Q: What surface does this minibinder cover on its target, a glutaredoxin domain-containing protein from Anaerofustis?

Target: MSFKMYGMNSCIDCINAKKLLKEKNINYELIEITEDTTSMKEFLKLRDNLNEFVKVRQRSTIGVPFFVFDDGKMTFDVDEAIEHYKK

Starting binder: MSKKEIKILKKILKKILKELFKILKPYFHGPNGPEPPKEKGAPTVEERQMIQDMIQEILRILDELDELEQ

This is the structural model for those sequences.
């Protein structure tokens, strides 16, 4: 199951997620949200509009890493993403 | 505004955008992460929201500048 990971290069949780995904030989599309304005806008559309981000918006945190699967599954948890990838 | 002035302004705005993200780096967490620190010198929820509003406004301005370059 294909998925995107939205992340930031200096975010420790994102760094750890990338390491774990590489160790398990999982292929995914990485969206570095600070790389360019297109990636920033793509992520912020999700963050500003999705119910999954209600607490993120309330706390005014960024909300990475975030995983979005082609079948519509979404999660903040890399272990949950890995389990869904194997299905 | 000349194309040279637009290019210079875009560079400045992109630099500001990166600095605003740098301020927000400690607050990257998703919904199940730790509560952000509340102690001395830490930005409040409202202050972090202001920074995020500034990011959105800069992105909007960059879109307008892109249109002017065409």
């Amino acid at each position: 199951m294909s998925f995107k990971m939205y992340g930031m290069n200096s975010c420790i949780d994102c760094i750890n997620a990338k390491k774990l995904l590489k160790e398990k030989n999982i292929n995914y599309e990485l969206i570095e949200i600070t790389e360019d304005t297109t990636s920033m806008k793509e992520f912020l559309k999700l963050r500003d509009n999705l119910n999954e981000f209600v607490k993120v918006r309330q706390r005014s945190t960024i909300g990475v890493p975030f995983f979005v699967f082609d079948d519509g599954k979404m999660t903040f948890d890399v272990d949950e993403a890995i389990e869904h990838y194997k299905k | 505004m000349s194309k040279k002035e637009i290019k210079i302004l875009k560079k400045i705005l992109k630099k500001i955008l990166k600095e605003l993200f740098k301020i927000l780096k400690p607050y990257f967490h998703g919904p199940n992460g730790p509560e952000p620190p509340k102690e001395k010198g830490a930005p409040t929820v409202e202050e972090r929201q202001m920074i995020q509003d500034m990011i959105q406004e800069i992105l909007r301005i960059l879109d307008e500048l892109d249109e002017l370059e065409q």

A: Its two helices lie across the target's helical face around T37, M40 and K41, while its connecting loop follows target residues R59 to V64 and reaches C11. The structures and every change in binding described here come from computation, not measurement.

Q: The starting binder is the parent, meaning the best design so far. What do the loop swaps P31K and E35Y do in trial 1?

A: P31 rests against target K55, V56 and F76 and hydrogen-bonds through its backbone to R59, with which E35 forms a salt bridge. Predicted binding is reduced. K31 only grazes target D77, Y35 leans on R59, and binder H29 loses its backbone bonds. The loop probably sits less well, though neither swap is isolated.

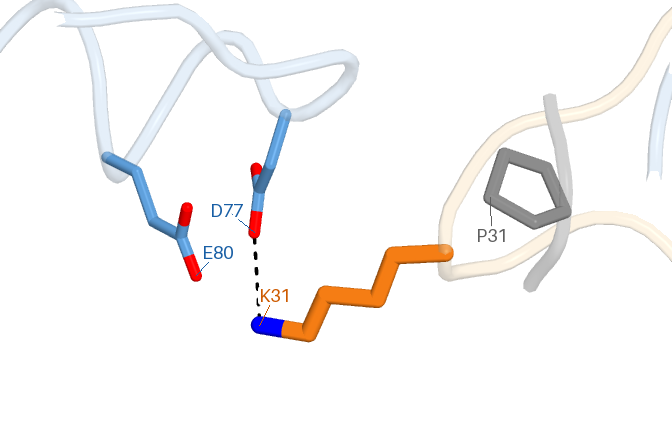
P31K near target D77 and E80, with the old binder overlaid on the new pose; close-ups show old side chains gray, new ones orange and target residues blue. In every panel, a dashed line is a polar contact in that particular model; only those that persist from model to model count as bonds in the text.

Q: Trial 2 is R48L, in the second helix. What happens?

A: R48 hydrogen-bonds to the backbone of target R59 and S60. The variant ranks worse, with no reliable pose. Leucine's side chain cannot make those bonds, which may be why.

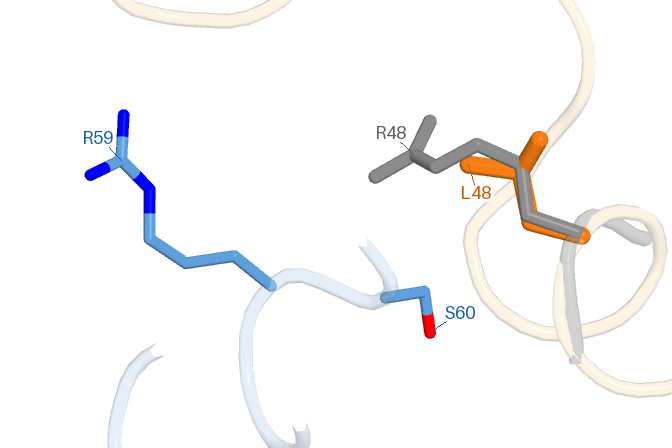
R48L beside target R59 and S60.

Q: And trial 3, I55L, further along that helix?

A: I55 only brushes target L44. Leucine comes out behind in the prediction, and the pose is uncertain. So faint a contact does not explain the loss.

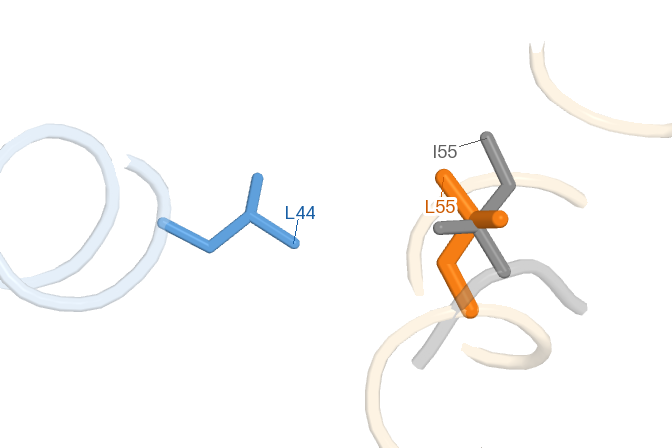
I55L beside target L44.

Q: What about L59I in trial 4?

A: Binder L59, also in the second helix, sits against target T37, M40 and K41. Predicted binding is essentially unchanged. Isoleucine keeps M40 and K41, apparently enough nonpolar contact here.

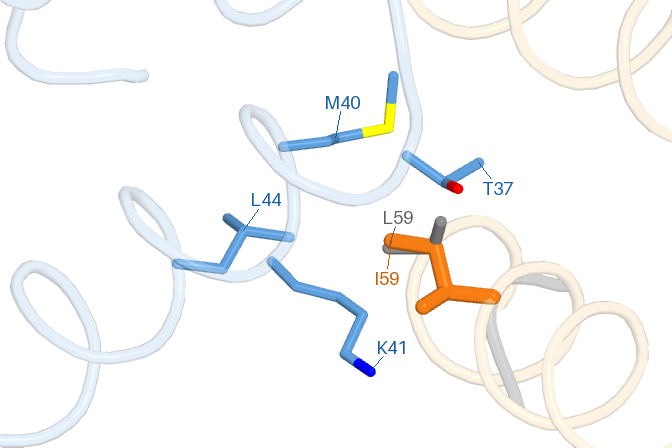
L59I among target T37, M40, K41 and L44.

Q: How does trial 5, L17F with Q49L, fare?

A: L17 in the first helix touches target M40, and Q49 in the second hydrogen-bonds to S60. The pair ranks far worse and has no dependable pose. Crowding by the ring or loss of the hydrogen bond could be responsible.

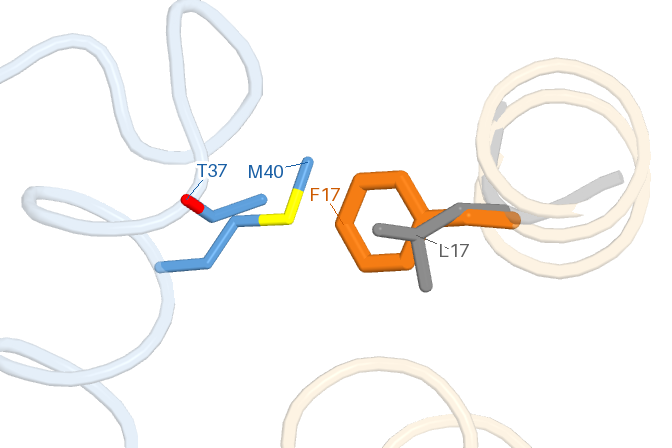
L17F modelled near target T37 and M40.

Q: Trial 6 combines Y27K and Q49R. What follows?

A: Loop residue Y27 lies on target T61 and pairs backbones with I62, while Q49 bonds to S60. Predicted binding is reduced, and the placement is unclear. Extra positive charge near target R47 and R59 may be unwelcome, but the swaps cannot be judged separately.

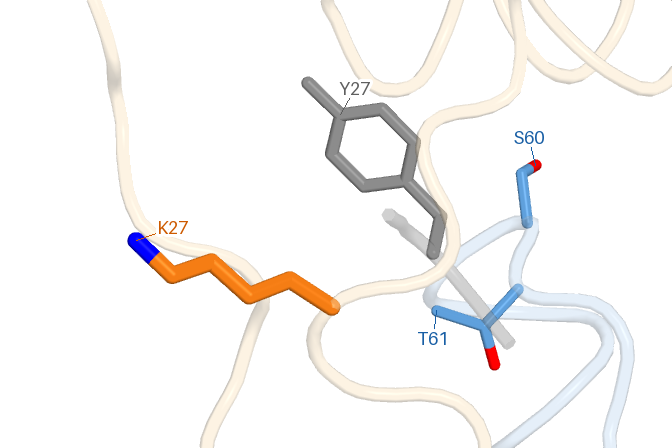
Y27K modelled near target S60 and T61.

Q: What does R48E do in trial 7?

A: It replaces the arginine bonded to the backbone of target R59 and S60. The design comes out far behind in the prediction, without a trustworthy pose. Like leucine, glutamate cannot donate side-chain hydrogen bonds, and its charge may also repel backbone oxygens.

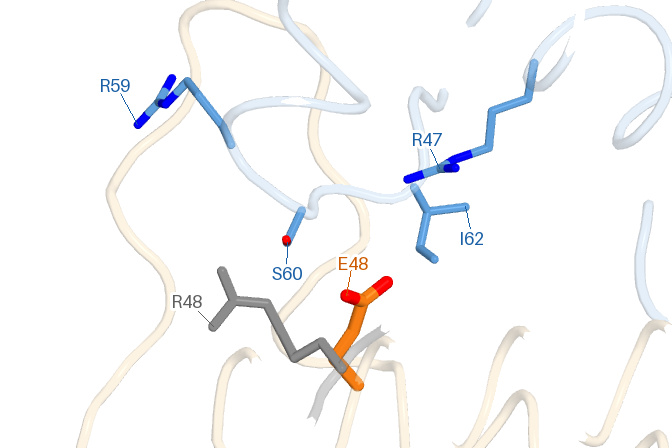
R48E near target R47, R59, S60 and I62.

Q: And F21K, in the first helix, for trial 8?

A: F21 nestles against target T34 and M40. Predicted binding is greatly reduced, and no clear pose emerges. This largely nonpolar patch probably suits a ring much better than a charge.

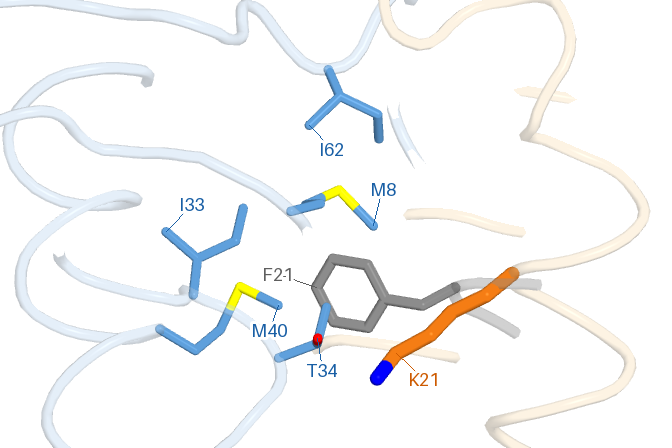
F21K among target M8, I33, T34, M40 and I62.

Q: Trial 9 makes the loop swap F28A. How does it rank?

A: F28 touches target C11, I12 and D13 and pairs backbones with G63 and V64. Alanine ranks better, and this design becomes the parent. A28 keeps C11 and the backbone bonds, while binder H29 gains packing on T61 and P34 a backbone bond to R59. The smaller side chain may let the loop settle.

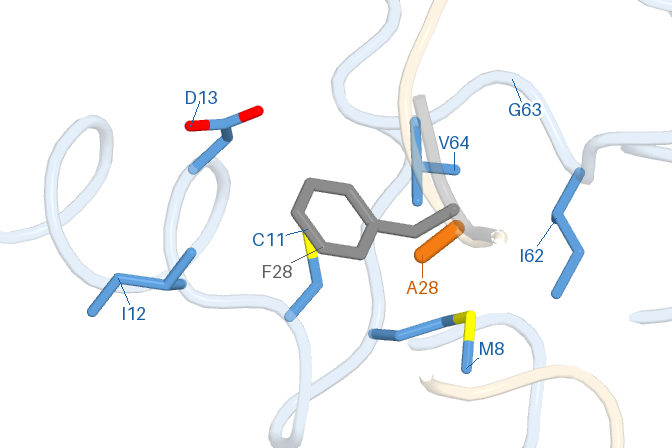
F28A near target C11, I12, D13, G63 and V64.

Q: What about Q52F, in the second helix, in trial 10?

A: Q52 hydrogen-bonds to target R47 and the backbone of S60 and T61. Predicted binding is greatly improved, so the swap is carried forward. The ring presses against R47, S60, T61 and I62, and burying that surface probably outweighs the lost bonds.

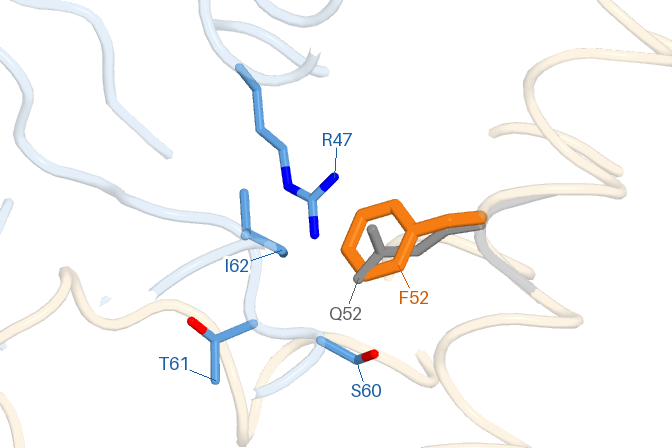
Q52F among target R47, S60, T61 and I62.

Q: Trial 11 pairs K25L with G33A. What is the result?

A: K25, ending the first helix, touches target S10, and loop residue G33 bonds through its backbone to R59. The pair comes out ahead in the prediction, and both join the parent. L25 reaches C11 as well as S10, and A33 keeps the bond. Added packing, a stiffer loop or both could account for the gain.

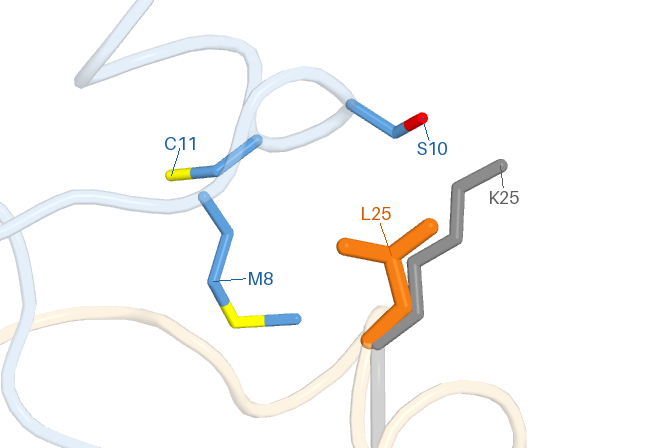
K25L near target M8, S10 and C11.

Q: And Q56K in trial 12?

A: Q56, in the second helix, hydrogen-bonds to target D48. The variant ranks about level, so the parent stays. Lysine makes a salt bridge with D48, apparently an even trade.

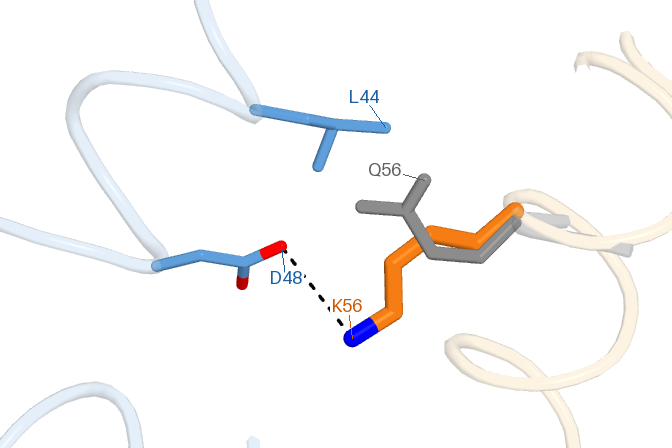
Q56K near target L44 and D48.

Q: How do Q49H and F52D fare in trial 13?

A: Q49 bonds to target S60, and F52 covers R47 and S60 to I62. Predicted binding is sharply reduced. H49 hardly reaches S60, D52 forms a salt bridge with R47, and binder V45 loses its hold on R59 and S60. The bridge seems a poor substitute for the ring, though Q49H may contribute.

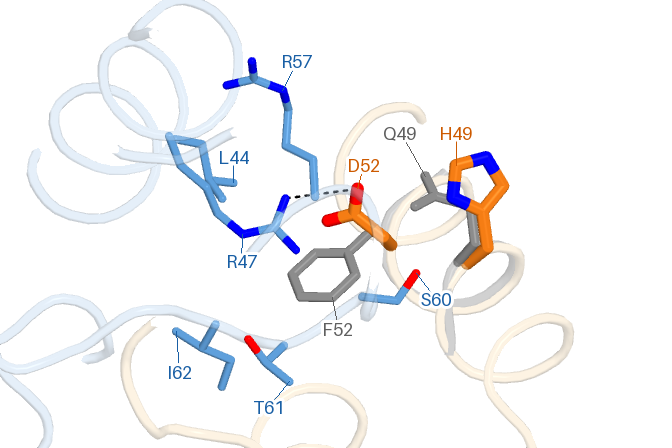
F52D and Q49H near target R47, S60, T61 and I62.

Q: What do Y27F and E35I do in trial 14?

A: Y27 contacts target T61 and the I62 backbone, and E35 pairs with R59. The design ranks much the same and is not kept. F27 preserves tyrosine's contacts, while I35 only skims R59, suggesting that this salt bridge is dispensable.

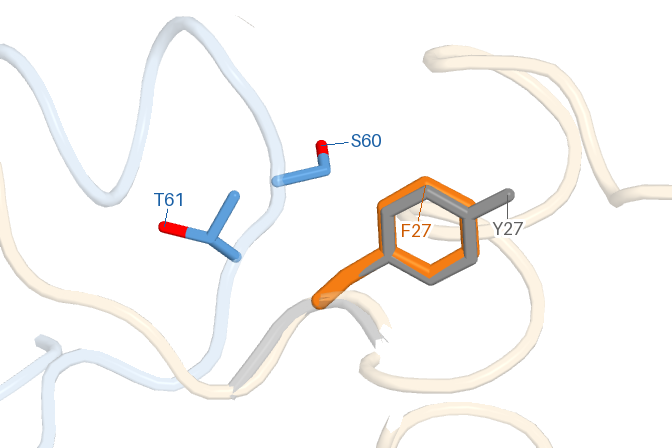
Y27F near target S60 and T61.

Q: And K22A with Y27F in trial 15?

A: K22, in the first helix, has no lasting target contact, while Y27 meets T61 and I62. Predicted binding is about unchanged. A22 also stays clear and F27 keeps both partners, so the interface has little to register.

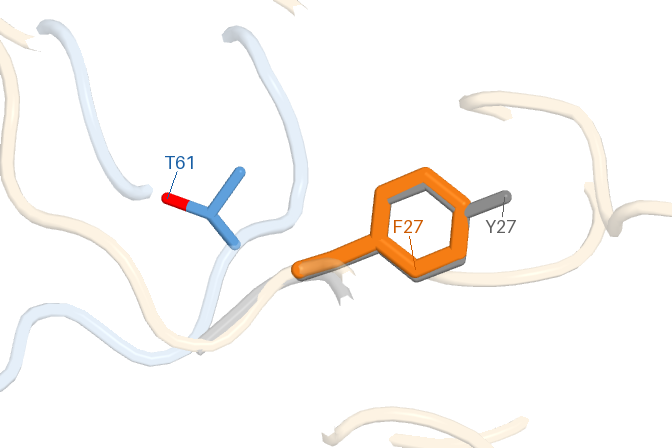
Y27F beside target T61.

Q: Trial 16 is V45K, early in the second helix. What happens?

A: V45 leans on target R59 and bonds through its backbone to S60. Lysine comes out level in the prediction. It retains both contacts, which apparently do not require valine.

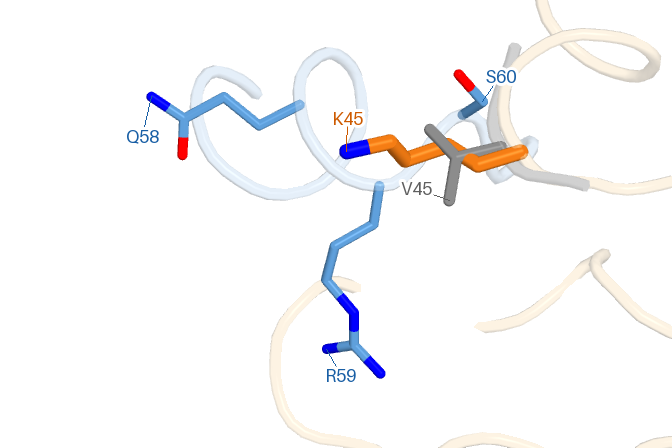
V45K near target Q58, R59 and S60.

Q: What of K7R in trial 17?

A: K7, in the first helix, makes no steady contact with the target. The ranking hardly moves, probably because arginine keeps the charge and also stays away.

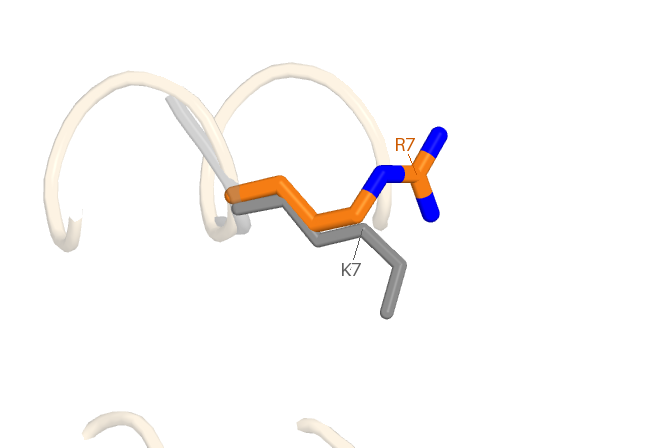
K7R, with no target residue close enough to draw.

Q: And M54L in trial 18?

A: M54, in the second helix, lies outside the interface. Predicted binding is effectively unchanged. Leucine is similarly nonpolar and finds no target partner either.

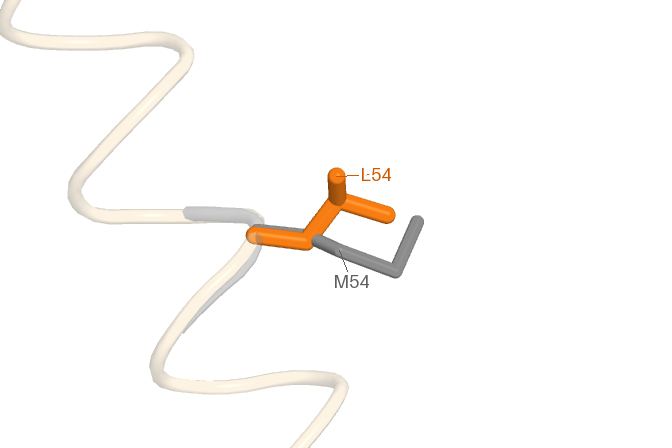
M54L, with no target residue within drawing range.

Q: How does Y27F do alone, in trial 19?

A: Y27 rests on target T61 and pairs backbones with I62. The variant ranks about even, and the parent stays. F27 holds the same contacts, so the hydroxyl seems unnecessary.

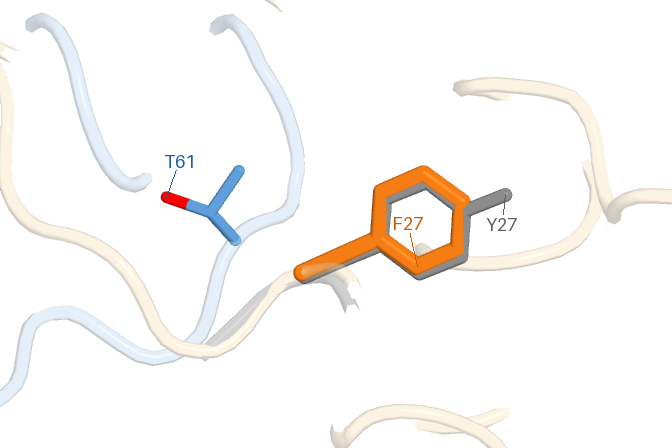
Y27F next to target T61.

Q: Which design is best overall?

A: The parent from trial 11, carrying K25L, F28A, G33A and Q52F. It ranks far better than the start, with a confidently predicted interface.

Final binder: MSKKEIKILKKILKKILKELFKILLPYAHGPNAPEPPKEKGAPTVEERQMIFDMIQEILRILDELDELEQ

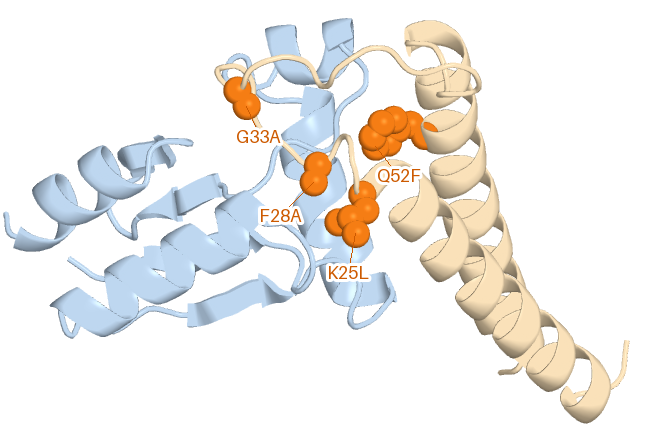
The final complex, with the target pale blue, the binder pale orange and side chains that differ from the start as orange spheres.

Q: What does this target want from a binder?

A: The predictions favor a loop whose backbone at binder positions 27 to 29 pairs with target T61 to V64, with alanine preferred to phenylalanine at 28. Around it they favor phenylalanine at 52 over target R47 and S60 to I62, phenylalanine at 21 on T34 and M40, and arginine at 48 bonding to the backbone of R59 and S60.

Binder L25 and A33 are supported only as a pair, and the case for keeping L17, P31 and Q49 also rests on combined swaps. The predictions accept either tyrosine or phenylalanine at 27, leucine or isoleucine at 59, and glutamine or lysine at 56. They argue against lysine at 21, leucine or glutamate at 48, leucine at 55 and, probably, aspartate at 52.